Substitutions in a minibinder against a Bacillota catalase

Target, catalase from Bacillota (possibly a single domain): MHFWGHLKTVHRHRALVRKYCFRLGLYWQGLTHDLSKYAPVEFFAGVKYFQGDHSPNDAQRKAFGYSASWLHHKGRNRHHFEYWTDYSPTGEGIVGVEMPKKYVAEMFCDRLAASKVYRGDAFNPGDPYRFFLRGKQRRLLLHPATESLLETILIKLRDEGEDAAFDYIRHEVLGK

Starting binder: SMSDAEEFSRLMKEPLIDLITDLLDAGREGGWSRVRRAYREYVGGRELASMSLEELLRAAAAMRLAFREDLRAQ

Modelled complex:
Amino acid sequence: MHFWGHLKTVHRHRALVRKYCFRLGLYWQGLTHDLSKYAPVEFFAGVKYFQGDHSPNDAQRKAFGYSASWLHHKGRNRHHFEYWTDYSPTGEGIVGVEMPKKYVAEMFCDRLAASKVYRGDAFNPGDPYRFFLRGKQRRLLLHPATESLLETILIKLRDEGEDAAFDYIRHEVLGK
Amino acid sequence: SMSDAEEFSRLMKEPLIDLITDLLDAGREGGWSRVRRAYREYVGGRELASMSLEELLRAAAAMRLAFREDLRAQ
């Protein structure tokens, strides 16, 4: 049960992100998105803590105080802003580094796909921006330039729809 | 309703069918000849849903390789 449920969830999400990335000309990123989910530390944690509609990482955190699955995942997936962190040159400790534009684009695709899966038939173009707004304290390590760009894209999605947002990313963000 | 064995087979095939479809669509949009040729050779005019898991694995592998070669040629 949990094995097949988790496998289906991983395949469904990756397929949707791949379609979005392909719309942006990000072919390799789309093909390789979240391949680390098949590593034993991530996959079997996903099977053991399968939620159906929520990340199993939260269940793992509640059980152990941290998620080994998430630590493995964020260290191997450049589309998560948590990958882009380093010591501050001015002494503030660990801070966010600006993400390359192609990874901001993949992060957008990832968030859109997650919103589509979570909301189902209730999805509307404003949902990803609403989620972005609720996650402020969880983004303390998101570089301001990356945050500003992601916000611009999410507002365009909300106000002008998917086609306009994808055209904007493809042409204005990625220069294609 | 489908049997458990049919459900298992469908779940294992579904991501391969999605991948083949995505690669074909990208190959058509980009004018990529190797991807399109691999599709003709390994799928042809068949319905993807009627293909066996082994056939889908071979088709997906061939198209993924062709896709990589077309990307490298750009």

Every structure and outcome described here is a computed prediction, and none is a measurement.

1. With the starting binder as the template, L71→Y gives a mutant that is predicted to bind more weakly. L71, on the binder's third helix, lies against the ring of target Y27. Tyrosine is longer, more rigid and more polar than leucine, so it may fit poorly there. The mutant cannot be placed reliably on the target, which leaves that explanation an inference, and leucine stays.

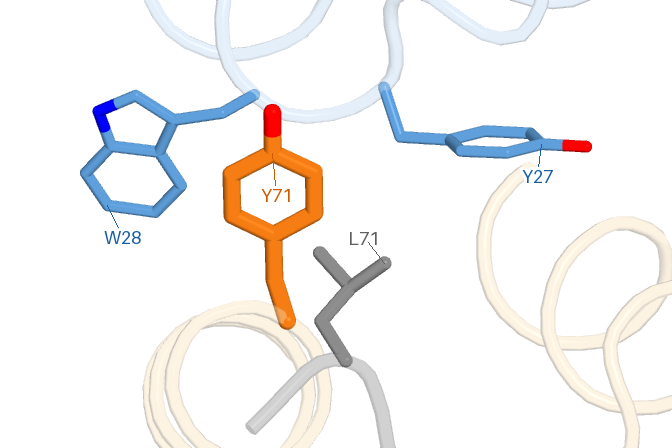
Binder L71→Y beside target Y27 and W28, with the old side chain in gray, the new one in orange and target residues in blue. Here and below, any dashes link polar atoms that lie close in one sampled model; the description keeps to bonds found in a majority of the models.

2. D18→N + L23→F makes a poorer predicted binder. Both positions are on the binder's first helix, where D18 grazes target A15 and R18, and L23 rests on target F22. Asparagine removes a negative charge near an arginine, while phenylalanine enlarges a hydrophobic side chain. No dependable binding mode emerges, and either substitution could be responsible. The pair is set aside.

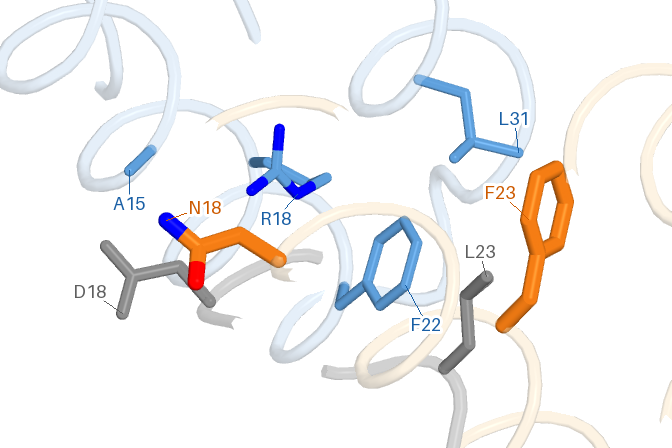
Binder D18→N and L23→F, with target A15, R18, F22 and L31.

3. Predicted binding is weaker with F8→Y + L71→V. In the template, F8 on the first helix meets target W4, and L71 meets target Y27. One substitution adds a hydroxyl to a nonpolar contact, and the other shortens a side chain that may need its full reach. Both are plausible costs, but the mutant's position is too uncertain to show its contacts. The template is unchanged.

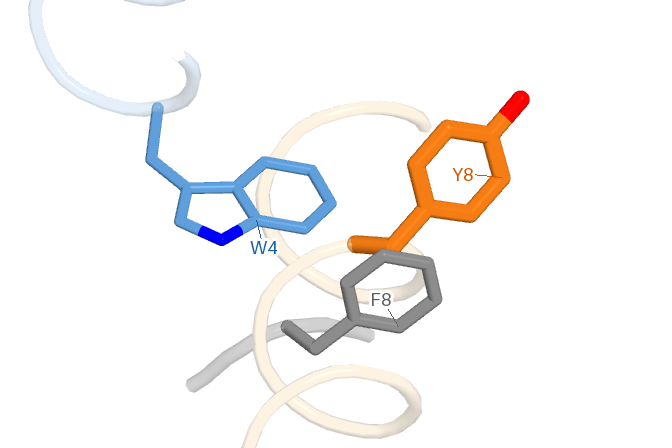
Binder F8→Y next to target W4.

4. D22→N is predicted to destabilize the complex. From the binder's first helix, D22 forms salt bridges with target R18 and K19 and leans on target F22. Asparagine has nearly the same shape but no charge. Although the mutant has no well-defined placement, this comparison suggests that the basic patch on the target favors an acidic partner. Aspartate is kept.

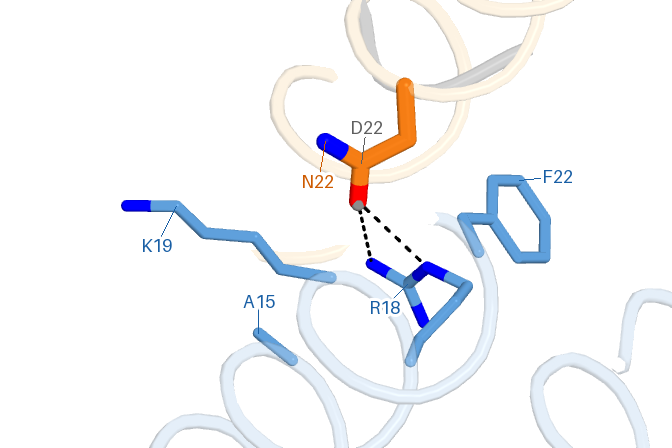
Binder D22→N among target A15, R18, K19 and F22.

5. The mutant L11→I + G30→Q + R64→Y is predicted to bind more tightly. On the binder's first helix, L11 touches target K8, whereas I11 also reaches target W4 and L7. Neither G30 nor R64 of the binder has a steady partner, but Q30 lies against target Y27 and hydrogen-bonds to it, and Y64 on the third helix meets target W28. Elsewhere, binder M12 gains target H11, binder F67 trades target F22 for W28, and binder L71 loses target Y27. Broader packing probably helps, though no substitution can be credited alone. This mutant becomes the template.

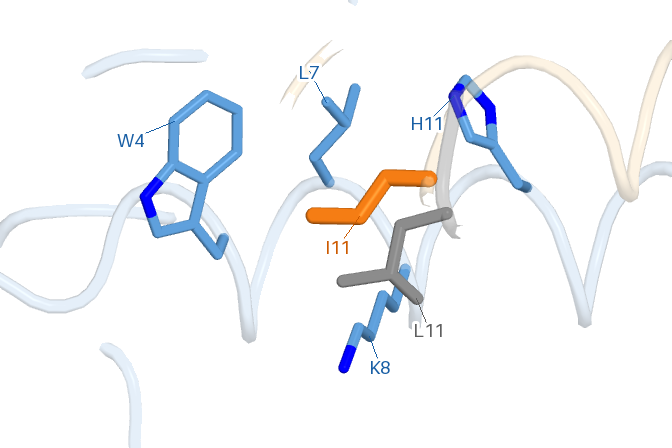
Binder L11→I, with target W4, L7, K8 and H11.

6. E7→D + I11→L + E14→S weakens predicted binding. Along the template's first helix, E7 rests on target W4, I11 sits against target W4, L7 and K8, and E14 just reaches target R12. The mutant shortens one acid, removes another and restores leucine, which branches farther from the backbone than isoleucine. Any of these might loosen the fit, but the new contacts are unresolved. The template stands.

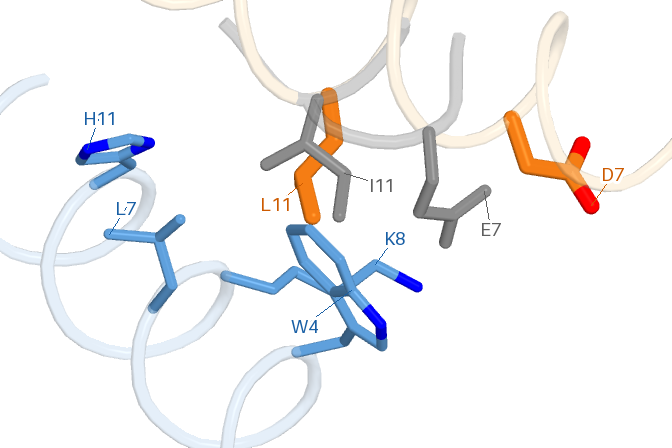
Binder E7→D and I11→L near target W4, L7, K8 and H11.

7. R10→L + L19→Y + A26→G yields a far poorer predicted binder. All three lie on the binder's first helix. R10 is close to the like charge of target K8, so leucine might be expected to relieve repulsion. However, tyrosine adds bulk where L19 meets target R18, and glycine both removes the methyl group touching target F22 and Y27 and tends to loosen helices. Without a reliable model of the complex, these effects cannot be separated. None is carried forward.

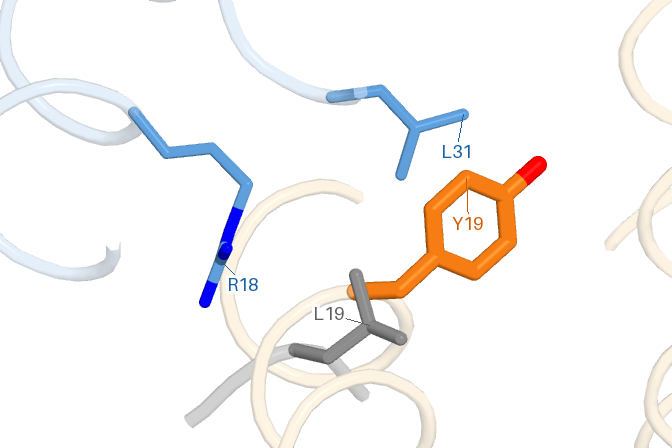
Binder L19→Y, with target R18 and L31.

8. With F67→Y, the mutant is predicted to bind more weakly. F67, on the binder's third helix, nestles against target Y27, W28 and L31. The only addition is a hydroxyl, which may crowd this largely nonpolar patch or be buried without a hydrogen-bond partner. The modelled complex is too uncertain to say which, and phenylalanine remains.

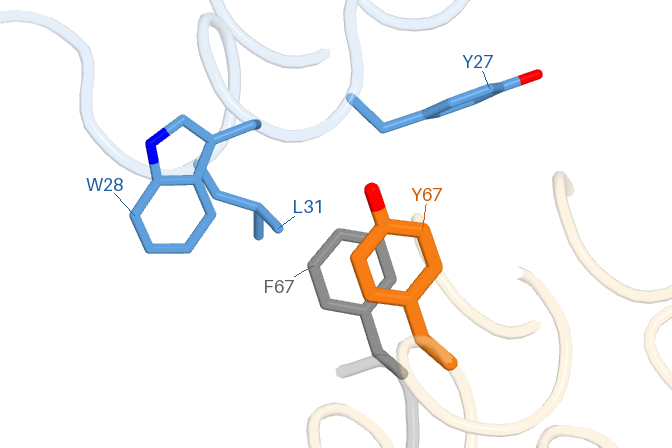
Binder F67→Y facing target Y27, W28 and L31.

9. L23→F alone is predicted to stabilize the complex. Leucine at this first-helix position touches target F22, and the larger ring keeps that contact while extending to target L31. Binder D18 also settles against target A15. In exchange, binder D22 loses its salt bridge to target K19, binder A26 leaves target F22, and binder Q30 loses its hydrogen bond to target Y27. The added hydrophobic packing seems to outweigh these losses. Mutant 2 carries the same substitution, but with D18→N and on a different template. F23 now joins the template.

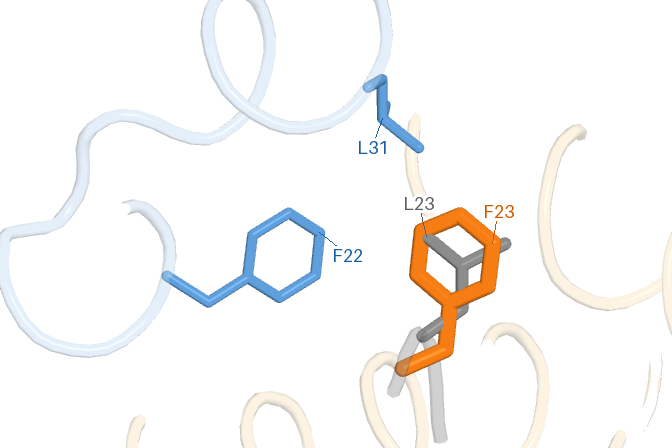
Binder L23→F beside target F22 and L31.

10. Predicted binding is much weaker after F23→W. The binder's phenylalanine already spans target F22 and L31, and the double ring of tryptophan may simply be too large for the space. No trustworthy arrangement is available to confirm a clash. A gain from one increase in size need not extend to the next, and the template keeps F23.

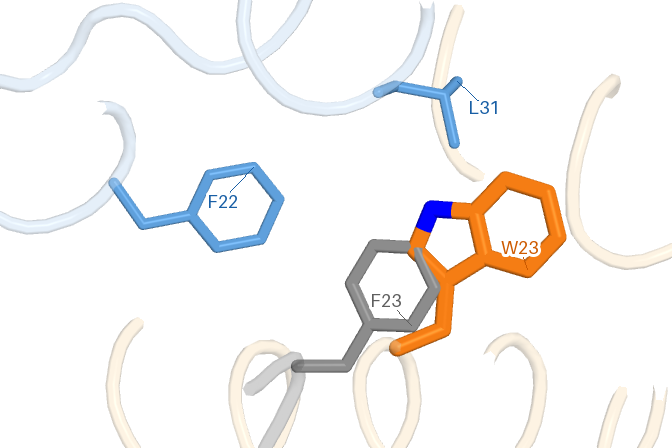
Binder F23→W beside target F22 and L31.

11. I11→Y + L19→Y is predicted to bind far more weakly. In the current template, I11 contacts target W4 and L7, and L19 lies along target R18. Replacing both aliphatic side chains with long, polar-tipped rings could hold the binder's first helix away from the target, although the new contacts cannot be established. L19→Y also occurs in mutant 7, but neither mutant isolates it. Both substitutions are dropped.

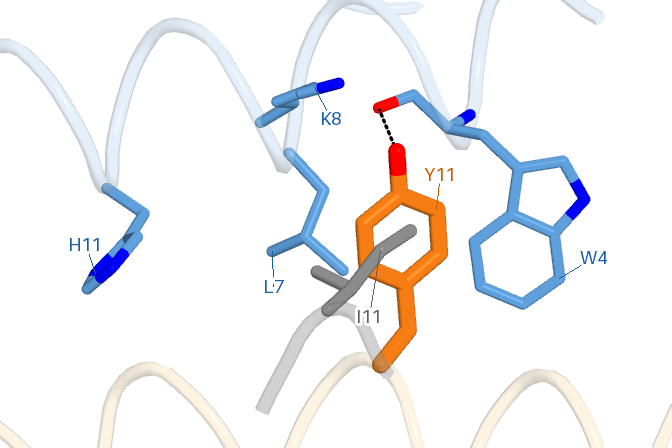
Binder I11→Y, with target W4, L7, K8 and H11.

12. D18→W + D22→Y + Q30→W is predicted to destabilize the complex greatly. On the template's first helix, D18 touches target A15, D22 pairs with target R18 and rests on target F22, and Q30 skims target Y27 and R170. The mutant finds no convincing placement. Large aromatics probably suit this stretch poorly, in part because they replace acids facing a basic surface. The template is retained.

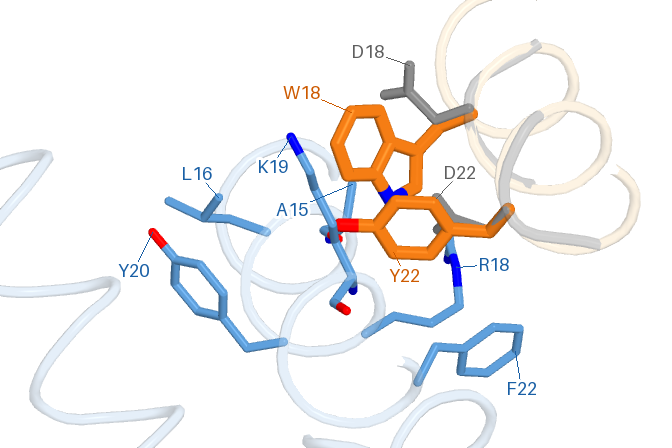
Binder D18→W and D22→Y laid onto the template's pose, near target A15, R18, K19 and F22.

13. The mutant E14→W + D18→W + L19→Y is a much poorer predicted binder. In the template, E14 forms a salt bridge with target R12, D18 meets target A15, and L19 meets target R18. Again the binder's first helix gives up negative charge and takes on bulk opposite arginines. That is a plausible cause, though how the mutant would sit is unclear. It is not kept.

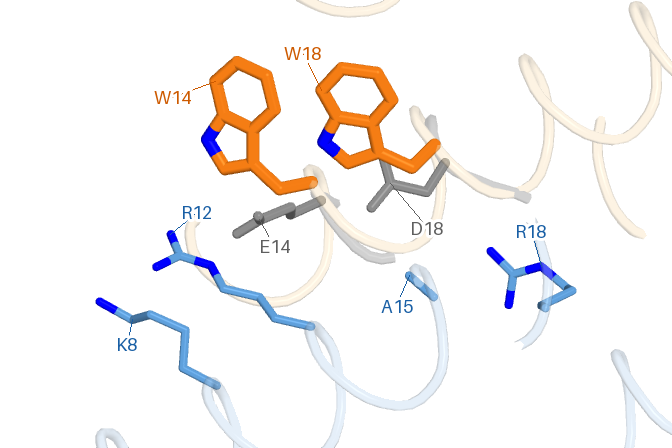
Binder E14→W and D18→W laid onto the template's pose, with target K8, R12, A15 and R18.

14. D4→K + Y64→M leaves predicted binding about the same. Near the start of the binder's first helix, D4 only brushes target W4, and lysine finds no lasting contact. On the third helix, methionine touches target L31, whereas tyrosine touches target W28. Binder D22 regains its salt bridge to target K19 and binder A26 returns to target F22, while binder D18 leaves target A15. These shifts may balance out, suggesting that binder position 64 does not require a ring. The template stays as it is.

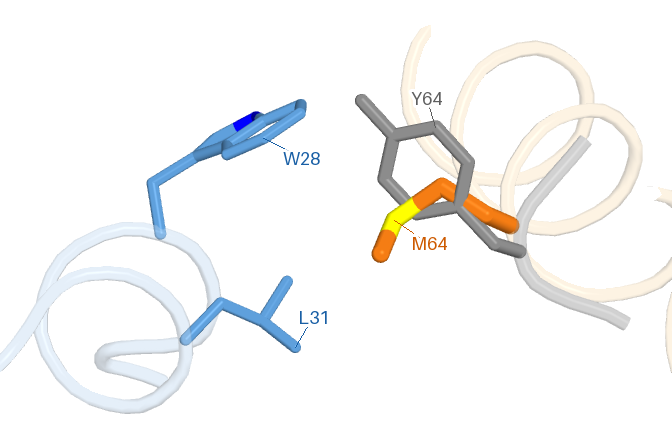
Binder Y64→M, with target W28 and L31.

15. For F8→V + P15→A + F23→L, predicted binding is far weaker. Each substitution shrinks a side chain on the binder's first helix. V8 touches target F3 in place of W4, A15 keeps proline's contact with target H11, and L23 holds neither target F22 nor L31. Binder E14 and D18 now meet target H11, with D18 hydrogen-bonding to it and leaving target A15. The helix appears to shift as it loses aromatic packing, but the cost cannot be assigned to one substitution. The mutant is discarded.

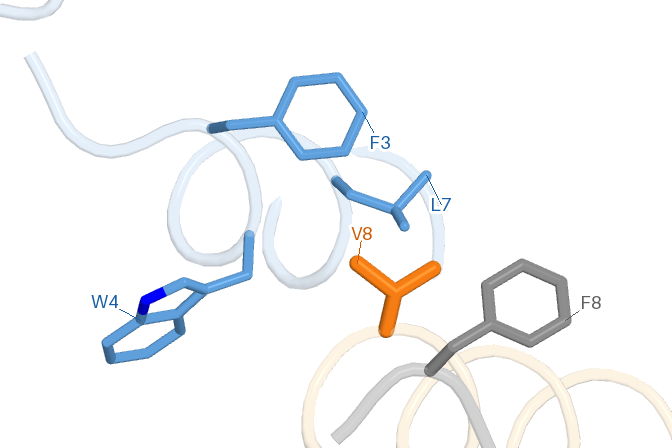
Binder F8→V near target F3, W4 and L7.

16. F67→M is predicted to bind about as tightly as the template. Binder F67 contacts target Y27 and L31, while methionine keeps only Y27. Its neighbors on the third helix seem to compensate, as Y64 picks up target L31 and L71 picks up target Y27. Together with mutant 8, this suggests that nonpolar character matters more here than an aromatic ring. With no clear gain, F67 remains.

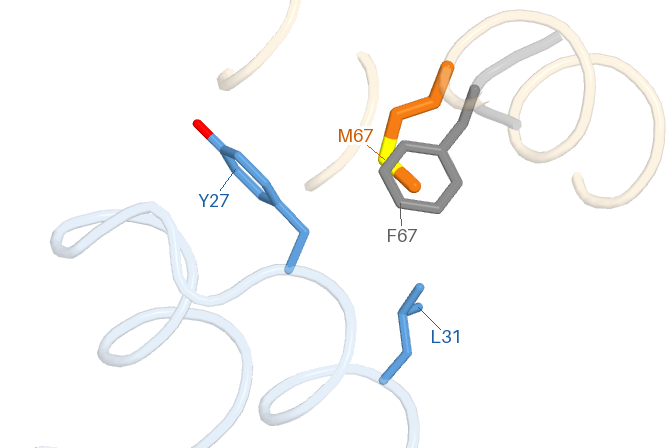
Binder F67→M beside target Y27 and L31.

17. D22→K gives a mutant predicted to bind much more weakly. The binder's aspartate forms a salt bridge with target R18 and touches target F22. Lysine still lies against target R18, but now sets one positive charge beside another, and the binder adopts a different pose. Repulsion is the likely cause, consistent with mutant 4: neutralizing this position is unfavorable, and reversing its charge is more so. D22 stays.

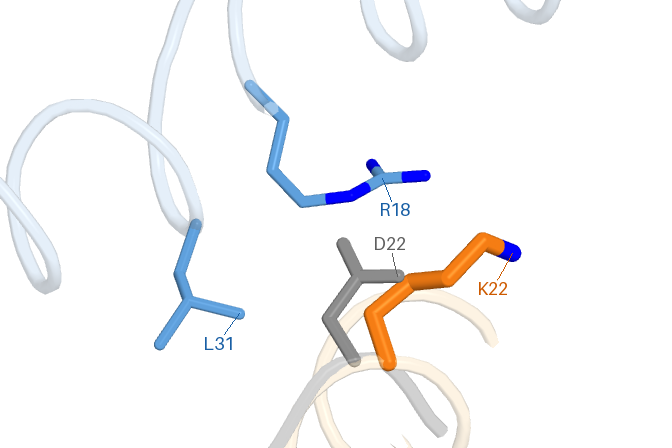
Binder D22→K with target R18 and L31, the old binder laid onto the new pose.

18. F23→L + Y64→A is predicted to bind far more tightly. On the binder's first helix, L23 keeps target F22 and releases target L31. On the third, A64 gives up target W28 and only grazes target L31. The gains appear elsewhere: binder D18 leaves target A15 to form salt bridges with target R18 and K19, and binder F8 reaches target L7. Removing both rings may let the helices settle into better charge pairing. Since phenylalanine is favored over leucine alongside Y64 in mutant 9, the preference at binder position 23 may depend on its surroundings, but Y64→A is never tested alone. This mutant becomes the template.

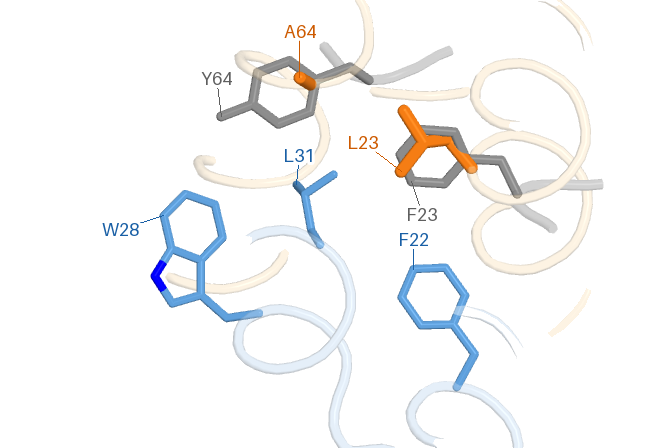
Binder F23→L and Y64→A, with target F22, W28 and L31.

Mutant 18 is the best design overall and is predicted to bind far more tightly than the starting binder, from which it differs by L11→I + G30→Q + R64→A.

Final binder: SMSDAEEFSRIMKEPLIDLITDLLDAGREQGWSRVRRAYREYVGGRELASMSLEELLRAAAAMALAFREDLRAQ

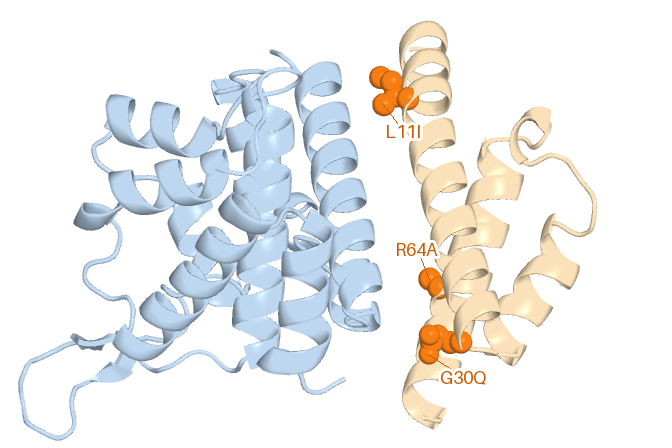
The whole final complex, with the target in pale blue, the binder in pale orange and side chains that differ from the start as orange spheres.

Against this target, the predictions favor an acidic center flanked by well-fitted hydrophobic packing. At the center, binder D18 and D22 pair with target R18 and K19, while binder L19 lies along target R18. The evidence for a negative charge is clearest at binder position 22.

On one side, the binder's aromatic F8 and branched I11 cover target W4 and L7. Binder D4 and E7 also touch target W4, and binder M12 and P15 meet target H11. On the other side, the binder's nonpolar L23, A26, W32, F67 and L71 cover the patch formed by target F22, Y27, W28 and L31. There, binder Q30 hydrogen-bonds to target Y27, and binder R68 rests on target W28. Methionine is tolerated at binder position 67, and the best predicted combination pairs leucine at 23 with a small alanine at 64.

The predictions disfavor neutralizing or reversing the binder's charge at 22, tyrosine at 67 or 71, and tryptophan at 23. They also disfavor loading the first helix with several large aromatics at once, and every tested combination containing L19→Y. Matching charge and fit appears to count for more than adding bulk.